# Side-chain swaps in a minibinder against ATP synthase subunit delta

The target was the delta subunit of Streptococcus ATP synthase, or possibly one domain of it. The site was mostly helical, with leucines and aromatic residues bordered by polar, largely acidic ones.

Target sequence: MTNLIEQYAKALTAVAMENDCVETIDQEVSSLLQLMRDNKMADYLSSLAFSQEDKAGLVRLLQESSSAYLKNFLEVILQNKREAYLLPILEMVLERLARARQVFDVSVISASPLSASQKENMLRVAREKFAIDTRQLIETIDPTLIGGFVLKANNQIIDTSIRRQLQDFKTNLK

Starting binder, 71 residues: DDDDDDDEKRYFSLYKLLSRQLRRRFPGNEEIQRKFAKAYEEAYEENPKDILYFMKALLSAYKKLEKEAKQ

This is the structural model for those sequences.
């Protein structure tokens, strides 16, 4: 049961991240959770007194204000008859999205190893330039850069390498 | 009882949600709004202390009115 809840929450979290709609899904799931808690909808969905058709009616009502990604997710919940777990699944989605949104791994590629202070400076630059929170720096050494660095996180890139500057010069000549 | 006040807020909150959905989907249809308000009163009278059966009754009424309005 706990593993099942985690599997569904991980899937929706992954969809949100892969399609760059974390904020939208966060807002929609937060609204659904408030609505479900205010009206004891989790109790309705877990009750043996109501048919699958009754419960599907409620879940499809929740789809009315949902983006396509969340609509599809809710329909999968119904197809797999997991509506009794919908509340804890959505709670875990919010926890996973909050953690992911607040913390990114930062990739740095440099020509030579960075000192501890240089690594912390790279994380600070990533936080400021990419507007993210950071967890760790993943360092890769690539001597072909000649000099400078490549910093990547949150689908953003800063490339100050001399190799890139030479390539830019070559491209501009053509 | 404190629970009685909380139940009344929950009943009305669900009614407002569904009423808003009907207004969004069928703007200007005051007949559907009147019918749904009456369905709310009937569902509450039938299920004054059982929010789950109230919810079932109200959702059933919503679905019926939705189908009638789509003809």

All structures and binding changes here were computed, not measured. A script chose the swaps, making each mutant from the best design so far, which I call the incumbent.

## The Leu61 patch and the Asn39 edge

The first mutant changed binder Leu18 to Ile in helix 1, where the leucine had rested against target Leu61. For this swap, the prediction was that binding improved, and it became the incumbent. Ile18 still met Leu61, while binder Arg10 stopped touching target Lys40. The branched side chain may have fitted better, though the contacts gave no clear explanation.

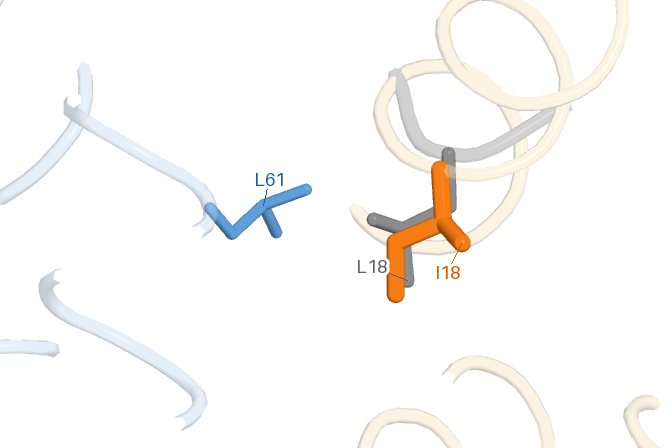
Binder Leu18 to Ile beside target Leu61, with the old side chain gray, the new one orange and the target blue. These views use one predicted model apiece and draw its polar contacts as dashes; the text goes by what most predictions agree on, which may be fewer bonds.

Next came Leu14 to Lys in helix 1 with Met55 to Phe in helix 3. Leu14 had grazed target Asn39 and Met41, while Met55 lay against both, plus Tyr44 and Leu58. The pair was worth a look because it severely impaired predicted binding. No reliable bound arrangement emerged. A partly buried charge or an oversized ring could have been responsible.

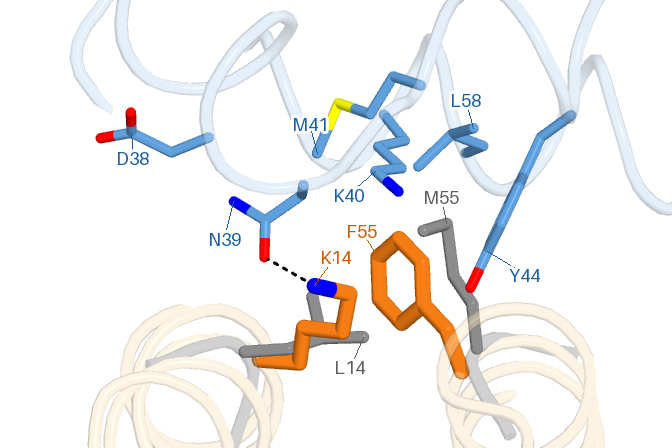
Binder Leu14 to Lys and Met55 to Phe among target Asn39, Met41, Tyr44 and Leu58.

Arg10 to Phe replaced a helix 1 residue that touched target Asp38, hydrogen-bonded to its backbone and sat near the like charge of Lys40. This swap was flagged as probably far looser than the incumbent in the prediction. The binder could not be placed with confidence, suggesting that a wholly nonpolar side chain suited this charged edge poorly.

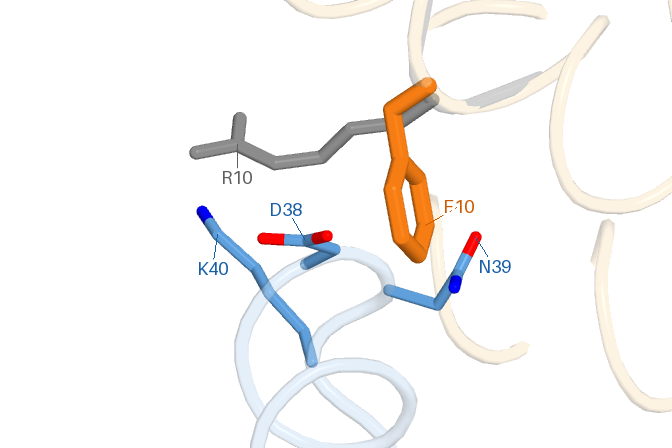
Binder Arg10 to Phe, overlaid on the earlier design's pose, near target Asp38, Asn39 and Lys40.

In helix 3, Ile51 to Leu came with Tyr53 to His. Ile51 had brushed target Asn39 and Lys40, and Tyr53 had leaned on target Phe50. Taken together, the swaps appeared to disfavor modelled binding strongly. Yet Leu51 met Lys40 and His53 still met Phe50, so the contacts did not explain the loss.

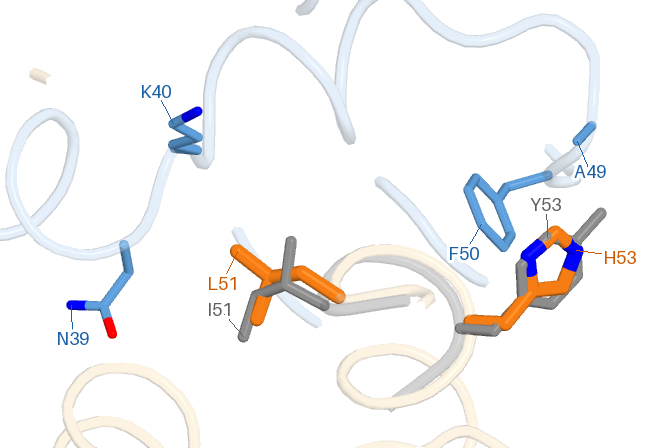
Binder Ile51 to Leu and Tyr53 to His near target Asn39, Lys40 and Phe50.

## Around target Leu35 and Leu58

Asp6 to Glu and Leu17 to Tyr both fell in helix 1. Asp6 had no lasting target contact, and Leu17 touched target Leu35. In terms of predicted binding, the pair was an improvement over the incumbent, and both swaps were carried forward.

Tyr17 kept Leu35 and reached target Leu61 and Ser65, hydrogen-bonding to Ser65 and the Leu61 backbone. Binder Arg25 also settled against target Glu64. Since Glu6 found no steady partner, tyrosine was the likelier contributor, with a ring to cover leucines and a hydroxyl for polar partners. It was never tested alone, however.

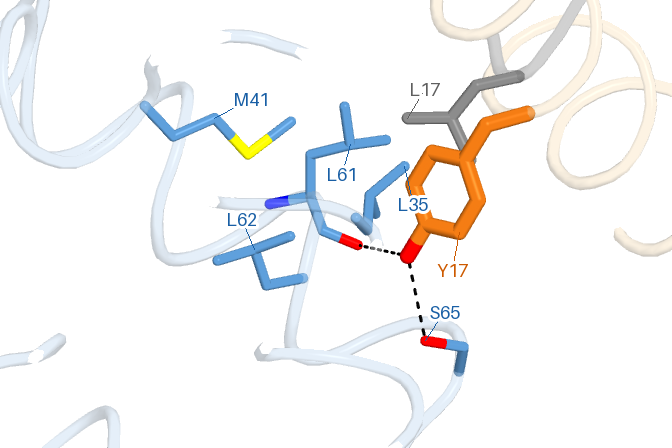
Binder Leu17 to Tyr with target Leu35, Leu61 and Ser65.

Ser13 to Thr in helix 1 was paired with Leu59 to Lys in helix 3. Ser13 had just reached target Asn39, whereas Leu59 sat against target Tyr44, Leu58 and Leu61. This variant was predicted to bind far less tightly than the incumbent. It gave no dependable complex, plausibly because lysine brought a charge into a hydrophobic patch, although Thr13 could have contributed.

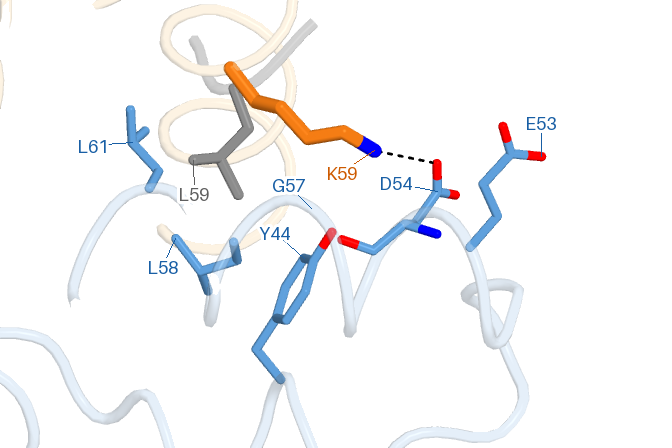
Binder Leu59 to Lys among target Tyr44, Leu58 and Leu61.

## The target loops at Lys40 and Phe50

Arg10 to Lys altered the binder residue that hydrogen-bonded to the backbone of target Asp38. Here the computed consequence was that binding held, and the incumbent stayed. Lys10 still touched Asp38 and remained near target Lys40 but lacked the hydrogen bond, which therefore seemed dispensable.

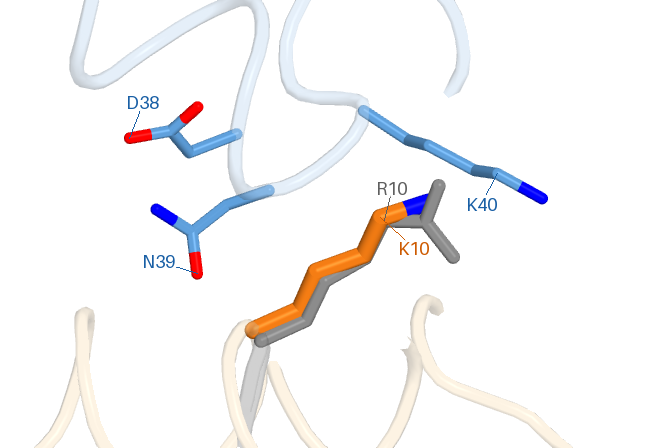
Binder Arg10 to Lys beside target Asp38, Asn39 and Lys40.

Ile51 to Gln and Tyr53 to Lys revisited the binder positions that skimmed target Asn39 and Lys40 and rested on Phe50, respectively. The mutant deserved a look because it hardly moved predicted binding, though it was not kept. Gln51 made fuller contact with Asn39 and Lys40, Lys53 only grazed Phe50, and binder Met55 lost target Leu58. Gains along the polar edge may have offset those losses.

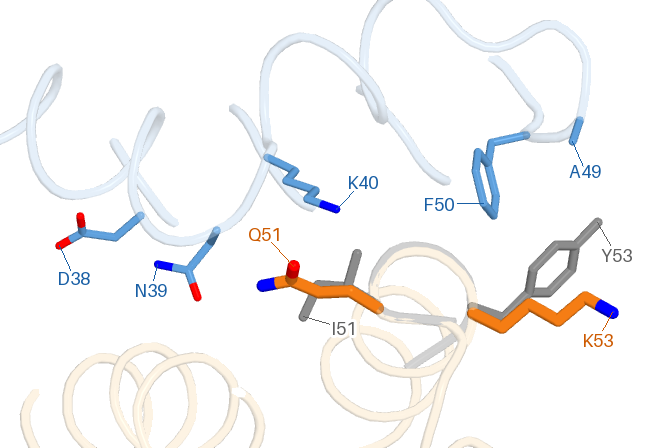
Binder Ile51 to Gln and Tyr53 to Lys near target Asn39, Lys40 and Phe50.

Leu14 to Ile came with Leu52 to Asp. Leu14 had touched target Asn39 and made a backbone hydrogen bond to it, while Leu52, in helix 3, nestled against target Asp43, Tyr44 and Phe50. The prediction flagged this pair as probably much looser than the incumbent. No convincing placement was found. Aspartate likely removed cover from the two rings while putting a negative charge beside Asp43, but its effect was not isolated.

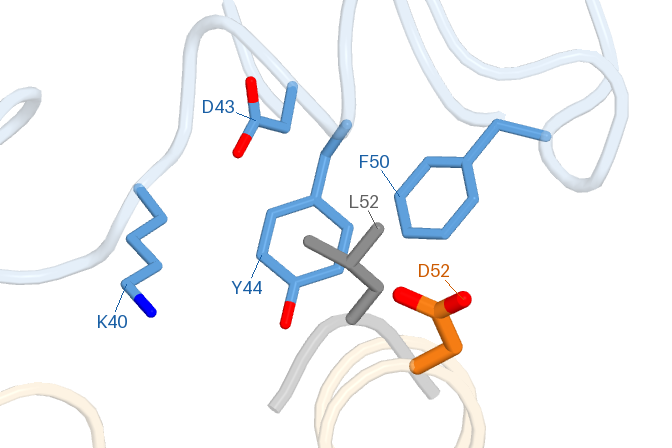
Binder Leu52 to Asp with target Asp43, Tyr44 and Phe50.

Another mutant combined Arg10 to Ala with Leu52 to Asp, changing the binder's contacts with target Asp38 and with Asp43, Tyr44 and Phe50. Taken as a pair, these appeared to disfavor computed binding heavily. The bound arrangement was again uncertain. Asp52 was the shared suspect, although alanine also stripped position 10 of its polar group.

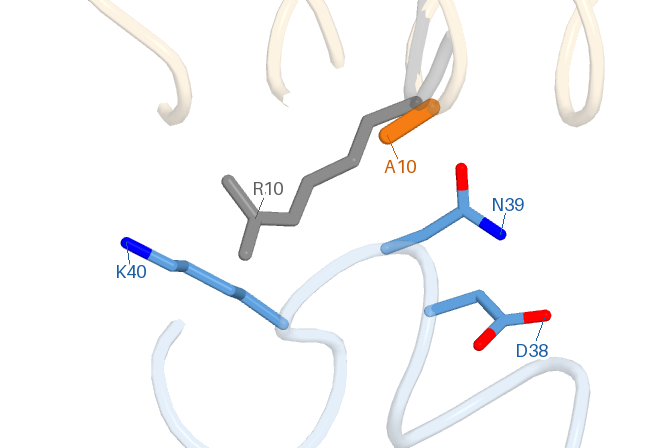
Binder Arg10 to Ala, superimposed on the earlier design's pose, near target Asp38, Asn39 and Lys40.

## Across the helical face, from target Asp38 to Glu64

Leu14 to Thr and Ile18 to Met changed the binder residues lying against target Asn39 and Leu61, respectively. For expected binding, this was a large step backward from the incumbent. Thr14 kept the backbone hydrogen bond and added another to Asn39, but no longer packed against it. Met18 still touched Leu61. Elsewhere, binder Arg10 gained contact with target Lys40, and binder Tyr17 lost its packing against target Ser65. The added bond may have been poor compensation for a looser fit.

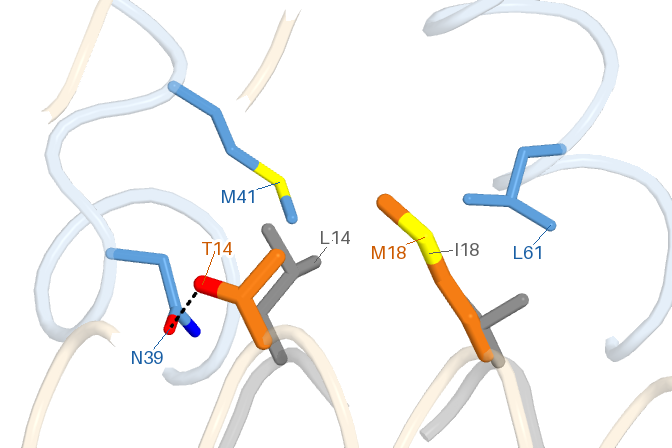
Binder Leu14 to Thr and Ile18 to Met with target Asn39, Met41 and Leu61.

Arg10 to Tyr was tried with Lys56 to Tyr. Arg10 had held target Asp38, while Lys56, in helix 3, lay along target Tyr44 and Phe50 and formed a salt bridge with Asp54. This variant was modelled as binding less tightly than the incumbent. Tyr10 still touched Asp38, and Tyr56 met Phe50 and Asp54 but gave up Tyr44 and the salt bridge. Binder Gln21 and Met55 also lost target Glu64 and Leu58, respectively. The missing charge pair was a plausible cause.

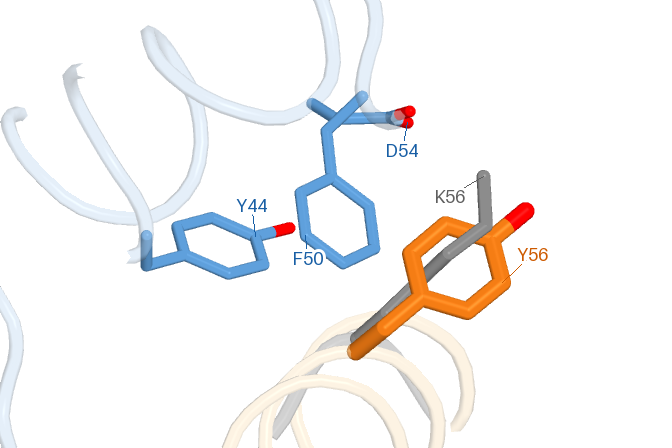
Binder Lys56 to Tyr beside target Tyr44, Phe50 and Asp54.

Arg10 to Tyr was then paired with Gln21 to Leu. These helix 1 residues had touched target Asp38 and target Leu61 and Glu64, respectively. It was a combination under which predicted binding held, and the incumbent remained. Tyr10 met Asp38 and Lys40, and Leu21 kept both partners. Binder Tyr17 lost its Leu61 backbone bond and Ser65 packing, and binder Met55 lost target Leu58. Tyrosine's hydroxyl may have made a ring tolerable at position 10, which pointed toward Tyr56 as the previous mutant's liability.

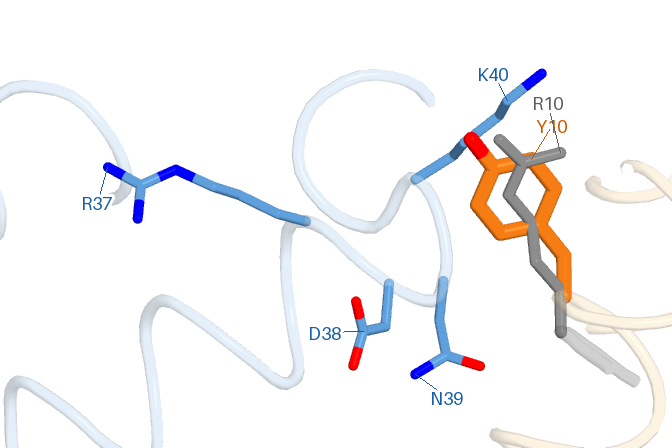
Binder Arg10 to Tyr near target Asp38, Asn39 and Lys40.

Gln21 to Val came with Leu59 to Val. Gln21 had contacted target Leu61 and Glu64, and Leu59 had contacted target Tyr44, Leu58 and Leu61. This pair merited a look because it improved predicted binding, and it became the incumbent. Val21 retained both partners, while Val59 sat against target Gly57 and Leu58. Compact nonpolar side chains may have let the helices seat more snugly, but neither swap could be credited alone.

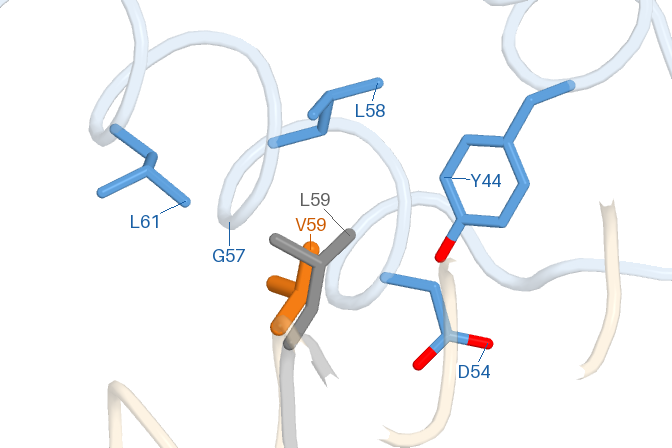
Binder Leu59 to Val with target Tyr44, Gly57, Leu58 and Leu61.

Val21 to Leu was combined with Lys49 to Asn. Val21 had touched target Leu61 and Glu64, while Lys49, in a binder loop, had no steady target partner. The mutant was flagged as probably indistinguishable from the incumbent in predicted binding and was not adopted. Leu21 kept the same partners, and Asn49 gained none. Binder Arg10 picked up target Asn39, but binder Tyr17 lost its Leu61 backbone bond and Ser65 packing, and binder Arg24 lost its bond to the target Glu64 backbone. These shifts apparently balanced out or mattered little.

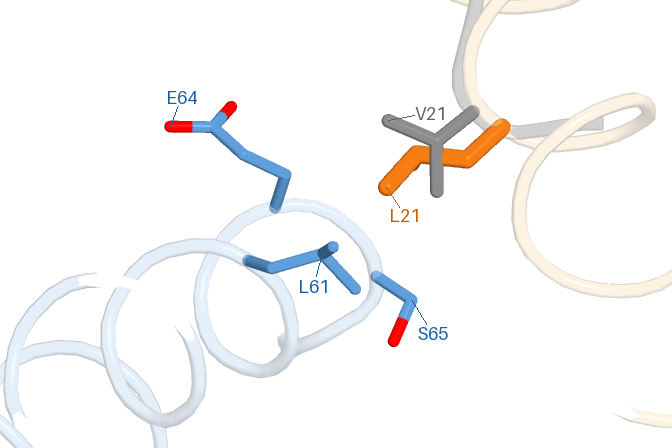
Binder Val21 to Leu beside target Leu61, Glu64 and Ser65.

## The interface as a whole

The best design carried Asp6 to Glu, Leu17 to Tyr, Leu18 to Ile, Gln21 to Val and Leu59 to Val. It was predicted to bind far better than the start, with a confidently modelled interface.

Final sequence: DDDDDEDEKRYFSLYKYISRVLRRRFPGNEEIQRKFAKAYEEAYEENPKDILYFMKALVSAYKKLEKEAKQ

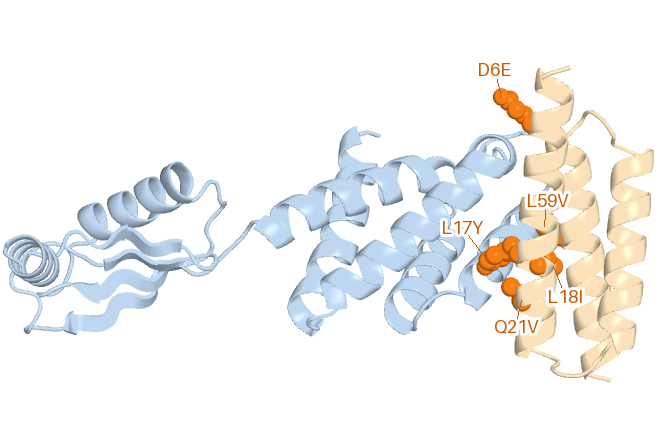
The final complex, with the target pale blue, the binder pale orange and side chains that differ from the start as orange spheres.

On binder helix 1, the predictions favored nonpolar cover for target Leu61 from Ile18 and Val21, with Tyr17 spanning target Leu35 to Ser65 and adding hydrogen bonds. Binder Arg24 and Arg25 engaged target Glu64. Position 10 tolerated lysine and, in one pairing, tyrosine, both of which retain a polar tip.

On helix 3, they favored hydrophobic Leu52, Met55 and compact Val59 across the target surface formed by Tyr44, Phe50 and Leu58. Binder Lys56 and Lys63 supplied positive charges for target Asp54 and Glu53, though Lys63 was never varied.

The predictions argued directly against phenylalanine at binder position 10. On the weaker evidence of paired swaps, they also disfavored aspartate at 52, lysine at 59, aromatic rings at 55 or 56, Leu51 combined with His53, and every tested replacement of Leu14.